The starting design is a 115-residue nanobody (VHH) modelled against a DUF4442 domain-containing protein from Actinomycetes.

Target sequence: MPTDTNPLTATVARLSAPGADPTDLEQLRSVVDSMVPFNSFVGVRITELTPEYAVAQLPVRPELMNHFGTIHAGAMFLTAEVAGAGAFSGAMAPRIAHVERFVLRESREAFLKPPSGGIRARATVDTQTVAAVLARRATERFELKGTALMHDDAGVLVARMDLDYVAWVTAG

Starting binder: QLQLVESGGGLVQAGGSMRLSCAASRNIANLVVGWHRQAPGKQRELVAKILVGRTAYADSVKGRFTISRDNTKNTVYLQMNSLKVEDTAVYYCAARGLFNSLKYWGQGTQVTVSS

Predicted structure:
Amino acid sequence: MPTDTNPLTATVARLSAPGADPTDLEQLRSVVDSMVPFNSFVGVRITELTPEYAVAQLPVRPELMNHFGTIHAGAMFLTAEVAGAGAFSGAMAPRIAHVERFVLRESREAFLKPPSGGIRARATVDTQTVAAVLARRATERFELKGTALMHDDAGVLVARMDLDYVAWVTAG
Amino acid sequence: QLQLVESGGGLVQAGGSMRLSCAASRNIANLVVGWHRQAPGKQRELVAKILVGRTAYADSVKGRFTISRDNTKNTVYLQMNSLKVEDTAVYYCAARGLFNSLKYWGQGTQVTVSS
């Protein structure tokens, strides 16, 4: 017997046919992790991607250091930005095929302390906005806020980034 | 550069079935790949698209068409069942990055459904 007669639930069930897995967040993590050559060049990796948050990791490499021998602010920005894109993707996973465009319009980063070692960025997006978009299933443009917190290898919060996104989705 | 080549089109009777193929020149596992169609005198419209196993369909084809992909062959398929005369169109394969609206297009394949 069908487990749900809701047409939208039936559509999701059809999308889970062999060769397709609409709920496989690990497959989505892998796609987002590998899709930007610049991130791969820098060495930023998305290590976690869930509906609630994403995590990006920046390694310790000499090429990423500033003139003081700590992680360059640009690499920290990239790490937070990558985590934010992961968080968007995880939150929007039910409708990810409907996302036509997603851009970071504005961000603000606060550098709180010099980092020791590598950087781990944990990002989230506004869950109320995403829930409303997922429920509407409409063609629309929407704005979305996110936040990334960055910790060094010693577990110290070293930076915070606020993220302002714009996205476009198609109905369904 | 990404190249997309459609095949599998032709003439089919109403009620019949047909499978279109879109072969890519490189790996497309991390791309949004879709089928669009353009009937004579009409604007090009989305038919179906796929990313990481998630799909979306135009209302006019839901329940009749199925998009799928085989990443080992860099190929995306459109299985078209219960074909109607109004499905007659040139079918185009398109691909884009997840967050990028710029699309790569194939040259198209003609599908003609006769009554």

Residues are numbered sequentially along each chain, not by an antibody scheme. All structures and outcomes here are computed, and none has been checked by experiment.

The binder rests against a largely helical, hydrophobic surface. Its CDR1 residue Asn30 meets target Val31, while its CDR2 residues Leu51, Val52, Arg54 and Ala56 cover target Gln27, Leu28, Val31, Ala93, Ile96 and His98. From CDR3, Leu98 and Phe99 reach target Met35, Phe88, Ile96 and Phe102. Alongside, binder Lys49, Arg96 and Lys103 form salt bridges with target Glu100. Each variant is compared with the parent sequence, meaning the best design so far.

## Variant 1: Leu31→Tyr

If the binder carried Leu31→Tyr in CDR1, would its predicted binding get stronger?

Result: No, it would weaken, and the parent sequence stands. Leu31 has no steady contact with the target, and the tyrosine variant cannot be placed reliably, so the contacts do not explain the loss.

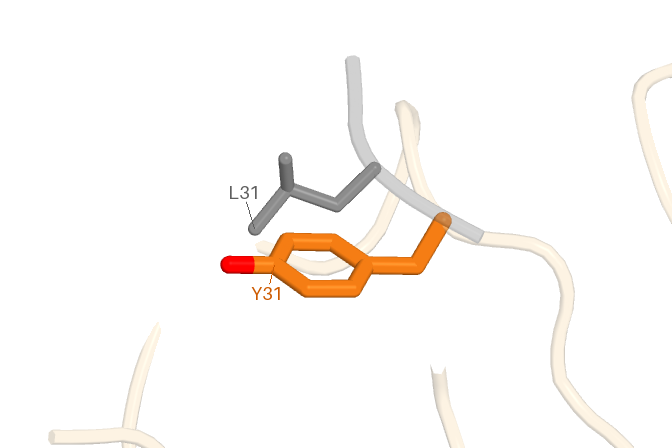
Leu31→Tyr, with the old side chain gray and the new one orange; target residues, blue in close-ups, are too distant to appear here. These views use one predicted model apiece and draw its polar contacts as dashes; some don't hold up in repeat predictions, and the text doesn't count them.

## Variant 2: Arg96→Glu

Would Arg96→Glu in CDR3 be expected to raise or lower binding?

Result: Lower it, most likely, so arginine stays. Binder Arg96 hydrogen-bonds to the backbone of target Val99 and pairs with target Glu100. The variant has no dependable pose, plausibly because it brings one negative charge up to another.

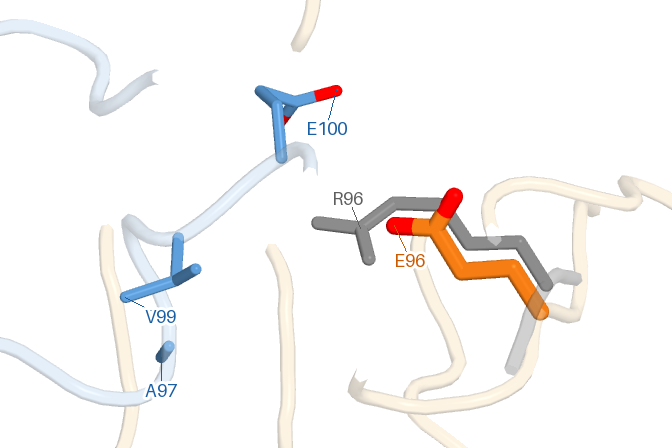
Arg96→Glu beside target Ala97, Val99 and Glu100.

## Variant 3: Arg96→Ile

Which direction does predicted binding move with Arg96→Ile?

Result: Downward, and the mutation is dropped. Isoleucine can supply neither arginine's salt bridge nor its side-chain hydrogen bond. No trustworthy pose emerges, but a branched hydrocarbon probably suits this polar spot poorly.

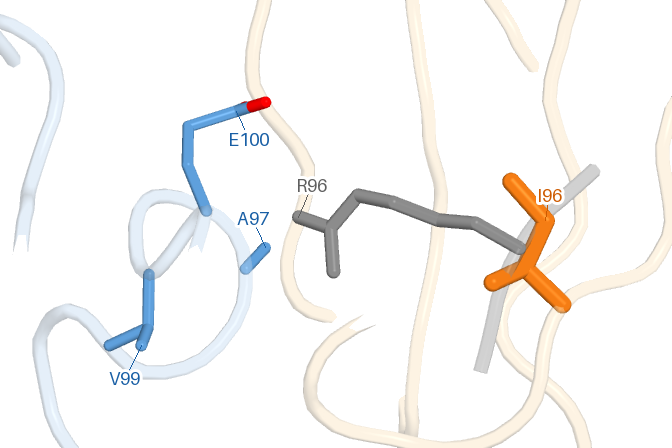
Arg96→Ile with target Ala97, Val99 and Glu100.

## Variant 4: Arg96→Gly

How does Arg96→Gly affect the modelled bound state?

Result: Its stability is about the same, and the parent sequence is retained. Glycine gives up arginine's contacts, and binder Asn30 leaves target Val31. Losing arginine therefore cannot alone explain the glutamate and isoleucine results. An unsuitable side chain here seems to cost more than having none.

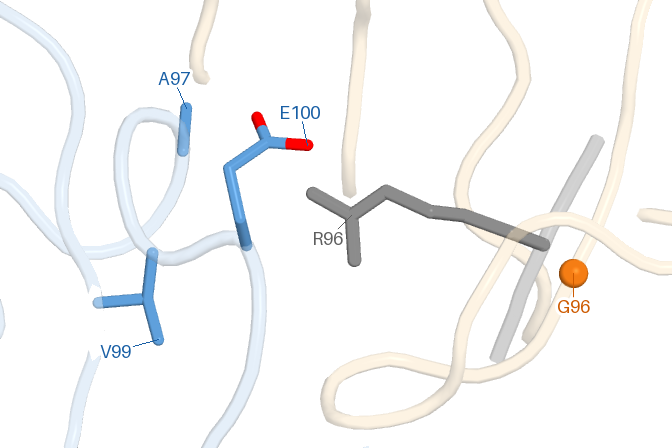
Arg96→Gly near target Ala97, Val99 and Glu100.

## Variant 5: Ser101→Pro

If Ser101→Pro in CDR3 were the only difference from the parent sequence, would binding remain the same?

Result: No, it is predicted to increase, and Pro101 is carried forward. Serine only grazes target Glu100 and Arg101, whereas proline rests against that arginine. Its ring offers a nonpolar surface to the target's strand and may also steady the loop by restricting the backbone.

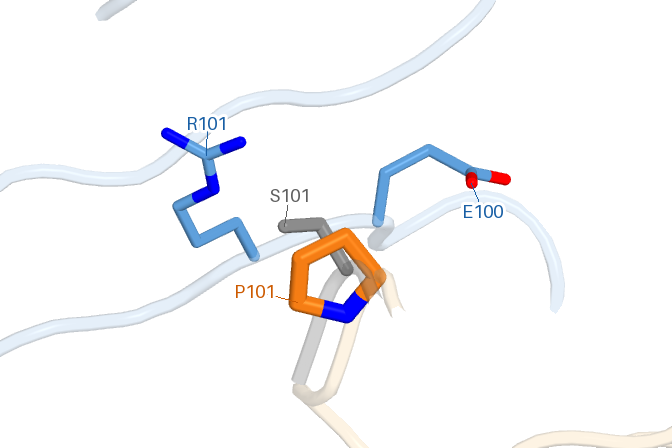
Ser101→Pro beside target Glu100 and Arg101.

## Variant 6: Lys103→Arg

If the binder carried Lys103→Arg in CDR3, would its binding get stronger?

Result: No, predicted binding stays about the same, and the mutation is not adopted. Both side chains form a salt bridge with target Glu100, so in this pose either positive group appears to serve.

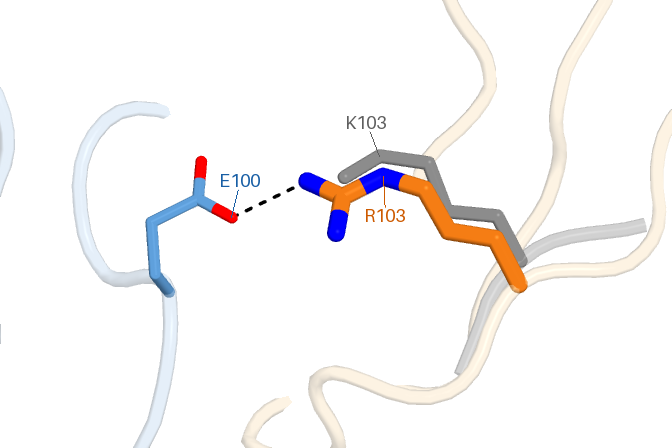
Lys103→Arg with target Glu100.

## Variant 7: Leu98→Val

Relative to the parent sequence, would Leu98→Val in CDR3 be expected to raise or lower binding?

Result: Lower it, most likely by a wide margin, so leucine remains. Leu98 lies against target Met35 and Ile96, while the variant finds no convincing placement. Valine is also hydrophobic, but it is shorter and branches nearer the backbone, which suggests that reach and shape matter here.

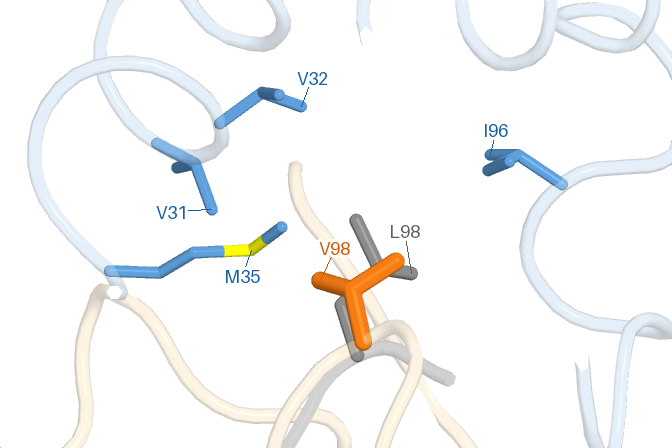
Leu98→Val among target Val31, Val32, Met35 and Ile96.

## Variant 8: Phe99→Val

Which way does computed binding move with Phe99→Val in CDR3?

Result: Steeply downward, and phenylalanine is kept. In the parent sequence, its ring nestles among target Met35, Phe88, Ile96, Val99 and Phe102. The variant's pose is uncertain, but valine is probably too small to fill this hydrophobic pocket or engage its aromatic rings.

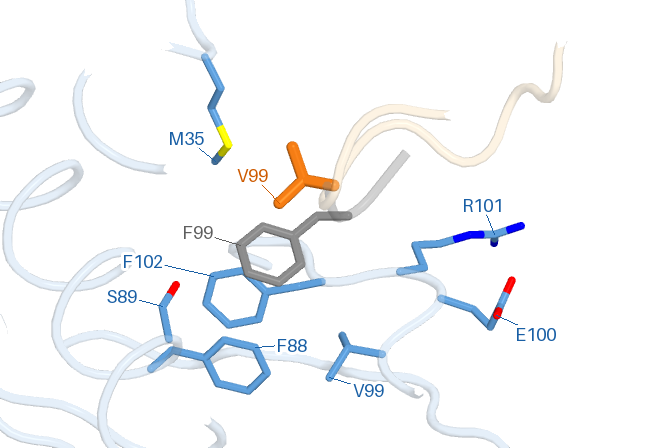
Phe99→Val, laid onto the earlier design's pose, with target residues including Met35, Phe88, Val99 and Phe102.

## Variant 9: Leu51→Phe

How would you characterise the impact of Leu51→Phe in CDR2 on the bound state?

Result: It is predicted to be stabilised, and Phe51 joins the parent sequence. Leucine contacts only target Ile96, while phenylalanine spans target Leu28, Val31 and Ile96. The pose shifts and binder Val52 loses target Leu28, but the ring's broader hydrophobic coverage appears to outweigh that loss.

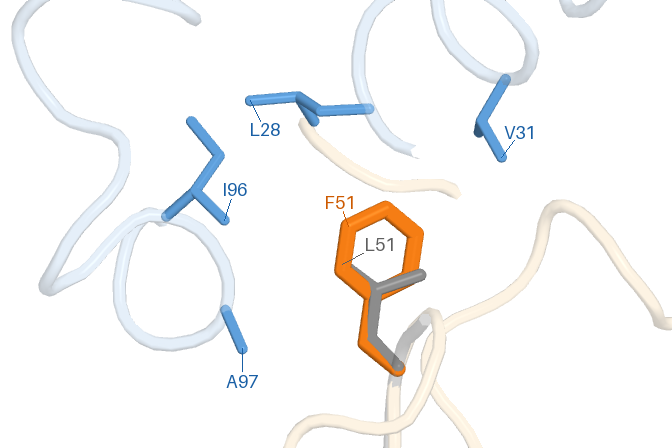
Leu51→Phe, with the old binder laid onto the new pose, beside target Leu28, Val31, Ile96 and Ala97.

## Variant 10: Ala56→Gly

With Ala56→Gly in CDR2 as the only change, would predicted binding remain the same?

Result: Yes, roughly, and alanine stays. In the current parent sequence Ala56 has no lasting target contact, and glycine makes none either. The binder shifts, parting its Arg54 from target Ile96 and its Phe99 from target Met35, without an evident net cost.

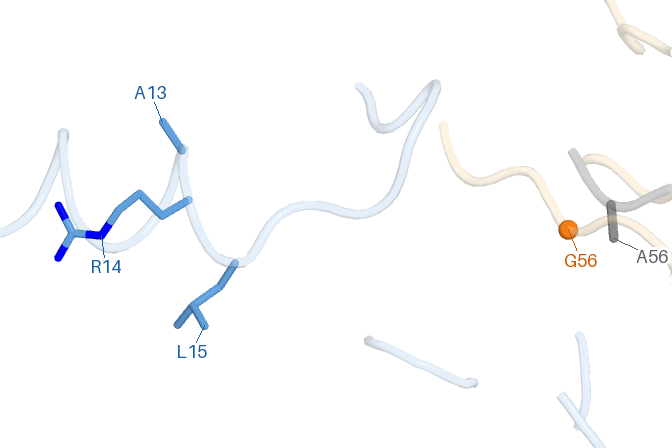
Ala56→Gly near target Ala13, Arg14 and Leu15.

## Variant 11: Arg96→Tyr

Would a binder carrying Arg96→Tyr hold the target more strongly?

Result: No, binding is predicted to weaken, so tyrosine is set aside. Arginine now hydrogen-bonds to the backbones of target Ala97 and Val99 as well as pairing with target Glu100. Tyrosine merely brushes the latter two residues, the pose moves, and binder Phe99 loses target Ile96. Since glycine is tolerated, the likely problem is bulk without matching polar interactions.

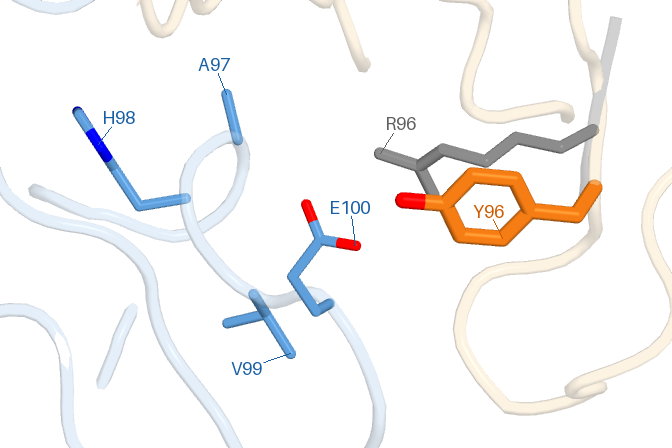
Arg96→Tyr with target Ala97, His98, Val99 and Glu100.

## Variant 12: Val52→Ile

Should Val52→Ile in CDR2 be expected to raise or lower binding?

Result: Raise it, most likely by a large amount, and Ile52 is carried forward. Valine contacts target Gln27, and the longer isoleucine reaches target Leu28 too. As the pose adjusts, binder Lys49 gains a hydrogen bond to target His98 and binder Phe51 meets target Ala97. One extra carbon thus seems to improve the fit across CDR2.

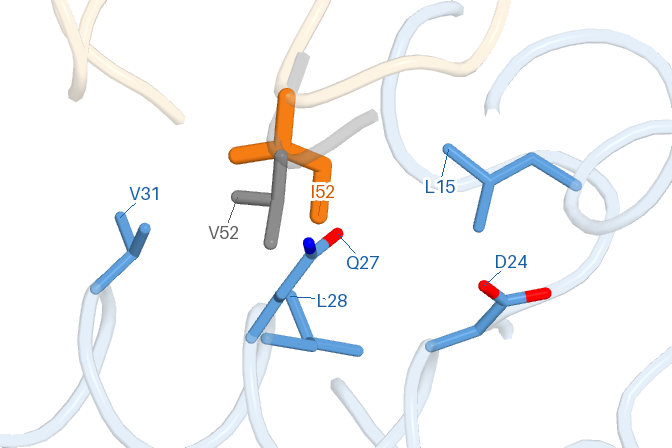
Val52→Ile among target Leu15, Asp24, Gln27, Leu28 and Val31.

## Variant 13: Leu98→Val

Which direction does predicted binding take when Leu98→Val is made in the current parent sequence?

Result: Sharply downward, so leucine again stays. Valine keeps target Met35 but loses target Ile96. Binder Lys49 trades its hydrogen bond to target His98 for a salt bridge with target Glu100, and binder Arg54 picks up target Pro18. These gains apparently cannot replace a side chain that spans both hydrophobic partners.

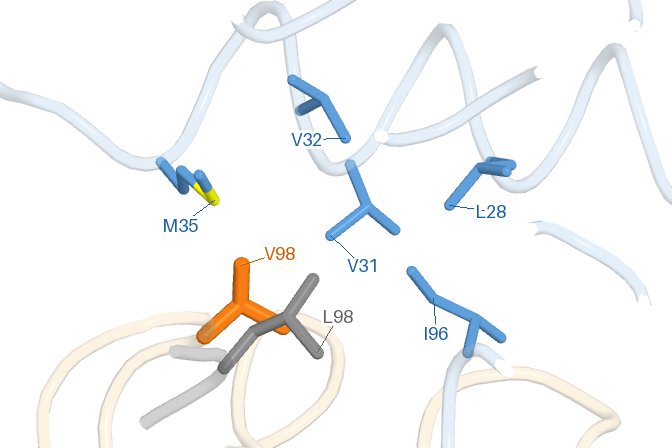
Leu98→Val with target Leu28, Val31, Val32, Met35 and Ile96.

## Variant 14: Ala56→Leu

What does Ala56→Leu do to the modelled bound state?

Result: It is destabilised, and the parent sequence stands. Alanine only skims target His98, whereas leucine presses against target Ala97 and His98. Binder Lys49 loses its hydrogen bond and packing with that histidine, and binder Phe51 loses target Ala97. Although Lys49 gains a salt bridge to target Glu100 and binder Gly53 a backbone hydrogen bond to target Gln27, leucine seems to displace more useful contacts than it brings.

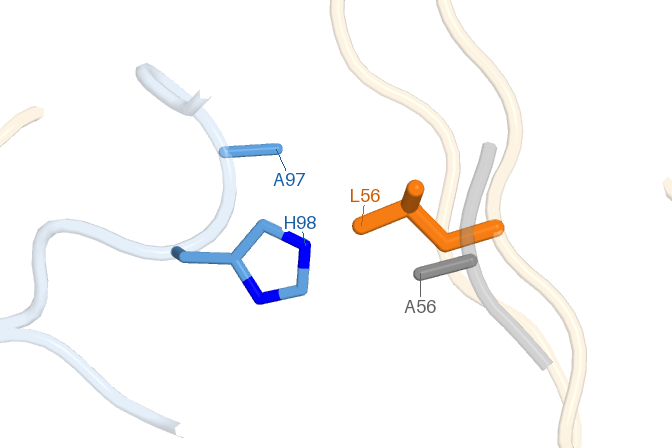
Ala56→Leu beside target Ala97 and His98.

## Variant 15: Lys103→Arg

If Lys103→Arg were the only difference from the current parent sequence, would binding remain the same?

Result: No, it is predicted to increase, and Arg103 is adopted. The salt bridge to target Glu100 persists, but the pose shifts, and binder Thr55 and Tyr57 form backbone-to-backbone hydrogen bonds with target Ser16 and Ala13, respectively. The benefit may come from these distant contacts. The same mutation is neutral in variant 6, so its value appears to depend on the surrounding sequence.

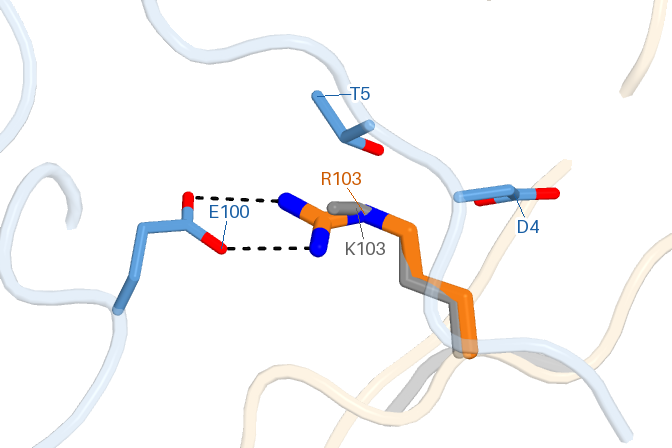
Lys103→Arg, with the old binder laid onto the new pose, near target Asp4, Thr5 and Glu100.

## Variant 16: Val32→Thr

If the binder carried Val32→Thr in CDR1, would its predicted binding strengthen?

Result: No, it would weaken greatly, and valine is retained. Valine makes only glancing contact with target Ala97, and threonine has no stable partner. Binder Tyr57 loses its backbone bond to target Ala13, while binder Lys49 and Arg54 gain contact with target Ala97 and Asp24, respectively. These changes hardly explain so large a drop; the polar hydroxyl may disturb the binder's own packing.

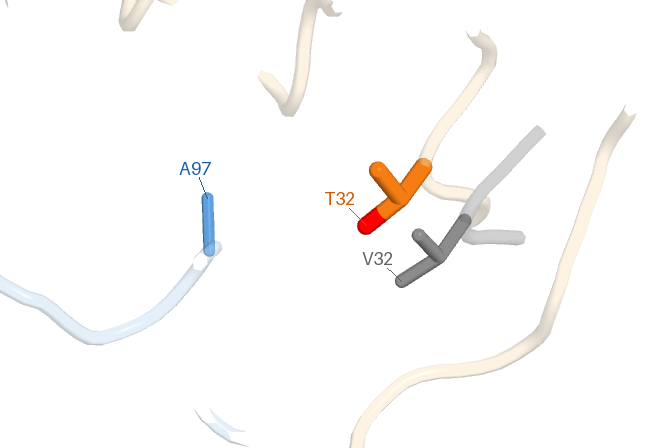
Val32→Thr near target Ala97.

## Variant 17: Arg103→Ser

Would Arg103→Ser be expected to raise or lower binding?

Result: Lower it, most likely severely, so arginine stays. The short, uncharged serine loses the salt bridge to target Glu100. In the shifted pose, binder Arg54 exchanges packing with target Leu15 for target Ala93, and the backbone bonds from binder Thr55 and Tyr57 disappear. A long, positive side chain here plausibly helps orient the whole binder.

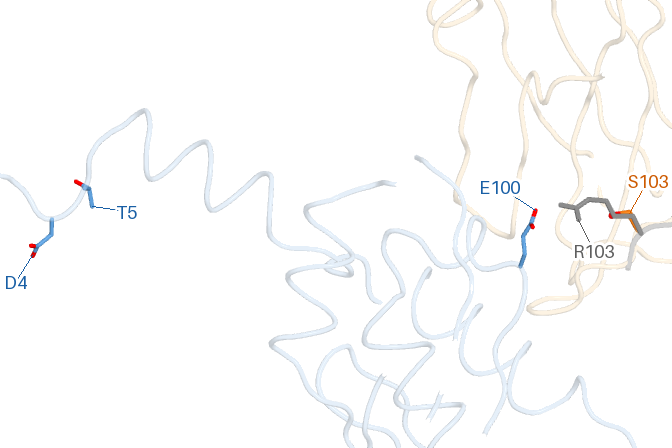
Arg103→Ser with target Asp4, Thr5 and Glu100.

## The best design and the target's preferences

The best design is variant 15, which carries Leu51→Phe/Val52→Ile/Ser101→Pro/Lys103→Arg. It is predicted to bind far better than the starting design, and its interface is modelled with confidence.

Final binder: QLQLVESGGGLVQAGGSMRLSCAASRNIANLVVGWHRQAPGKQRELVAKIFIGRTAYADSVKGRFTISRDNTKNTVYLQMNSLKVEDTAVYYCAARGLFNPLRYWGQGTQVTVSS

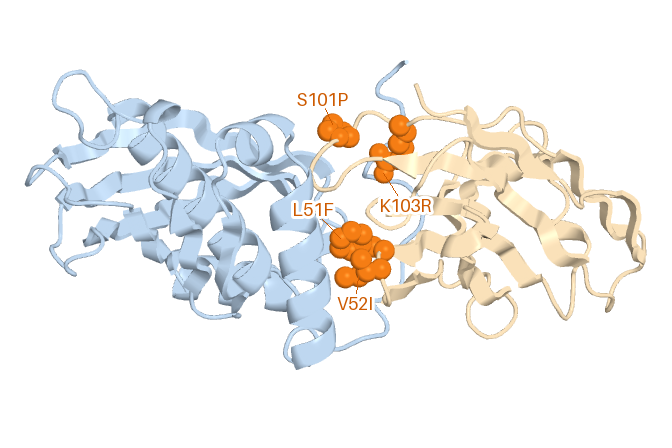
The whole final complex, with the target pale blue, the binder pale orange and side chains that differ from the start as orange spheres.

The predictions favor hydrophobic side chains large enough to span neighbouring target residues. In CDR3, Leu98 links target Met35 and Ile96, and Phe99 fills the pocket lined by target Phe88 and Phe102. In CDR2, Phe51 and Ile52 cover the surface around target Leu28 better than their smaller predecessors. Proline at binder position 101 suits the strand at target Arg101.

Near target Glu100, they favor a long, positive side chain at binder position 103, preferably arginine in the final context, where binder Thr55 and Tyr57 also bond to the backbone of a target loop. Arginine suits binder position 96 too, although glycine does about as well in the starting design.

The changes predicted to hurt the binder are valine at 98 or 99, serine at 103, leucine at 56, and glutamate, isoleucine or tyrosine at 96. Tyrosine at 31 and threonine at 32 are also disfavored, so a binder residue with little target contact is not necessarily free to change.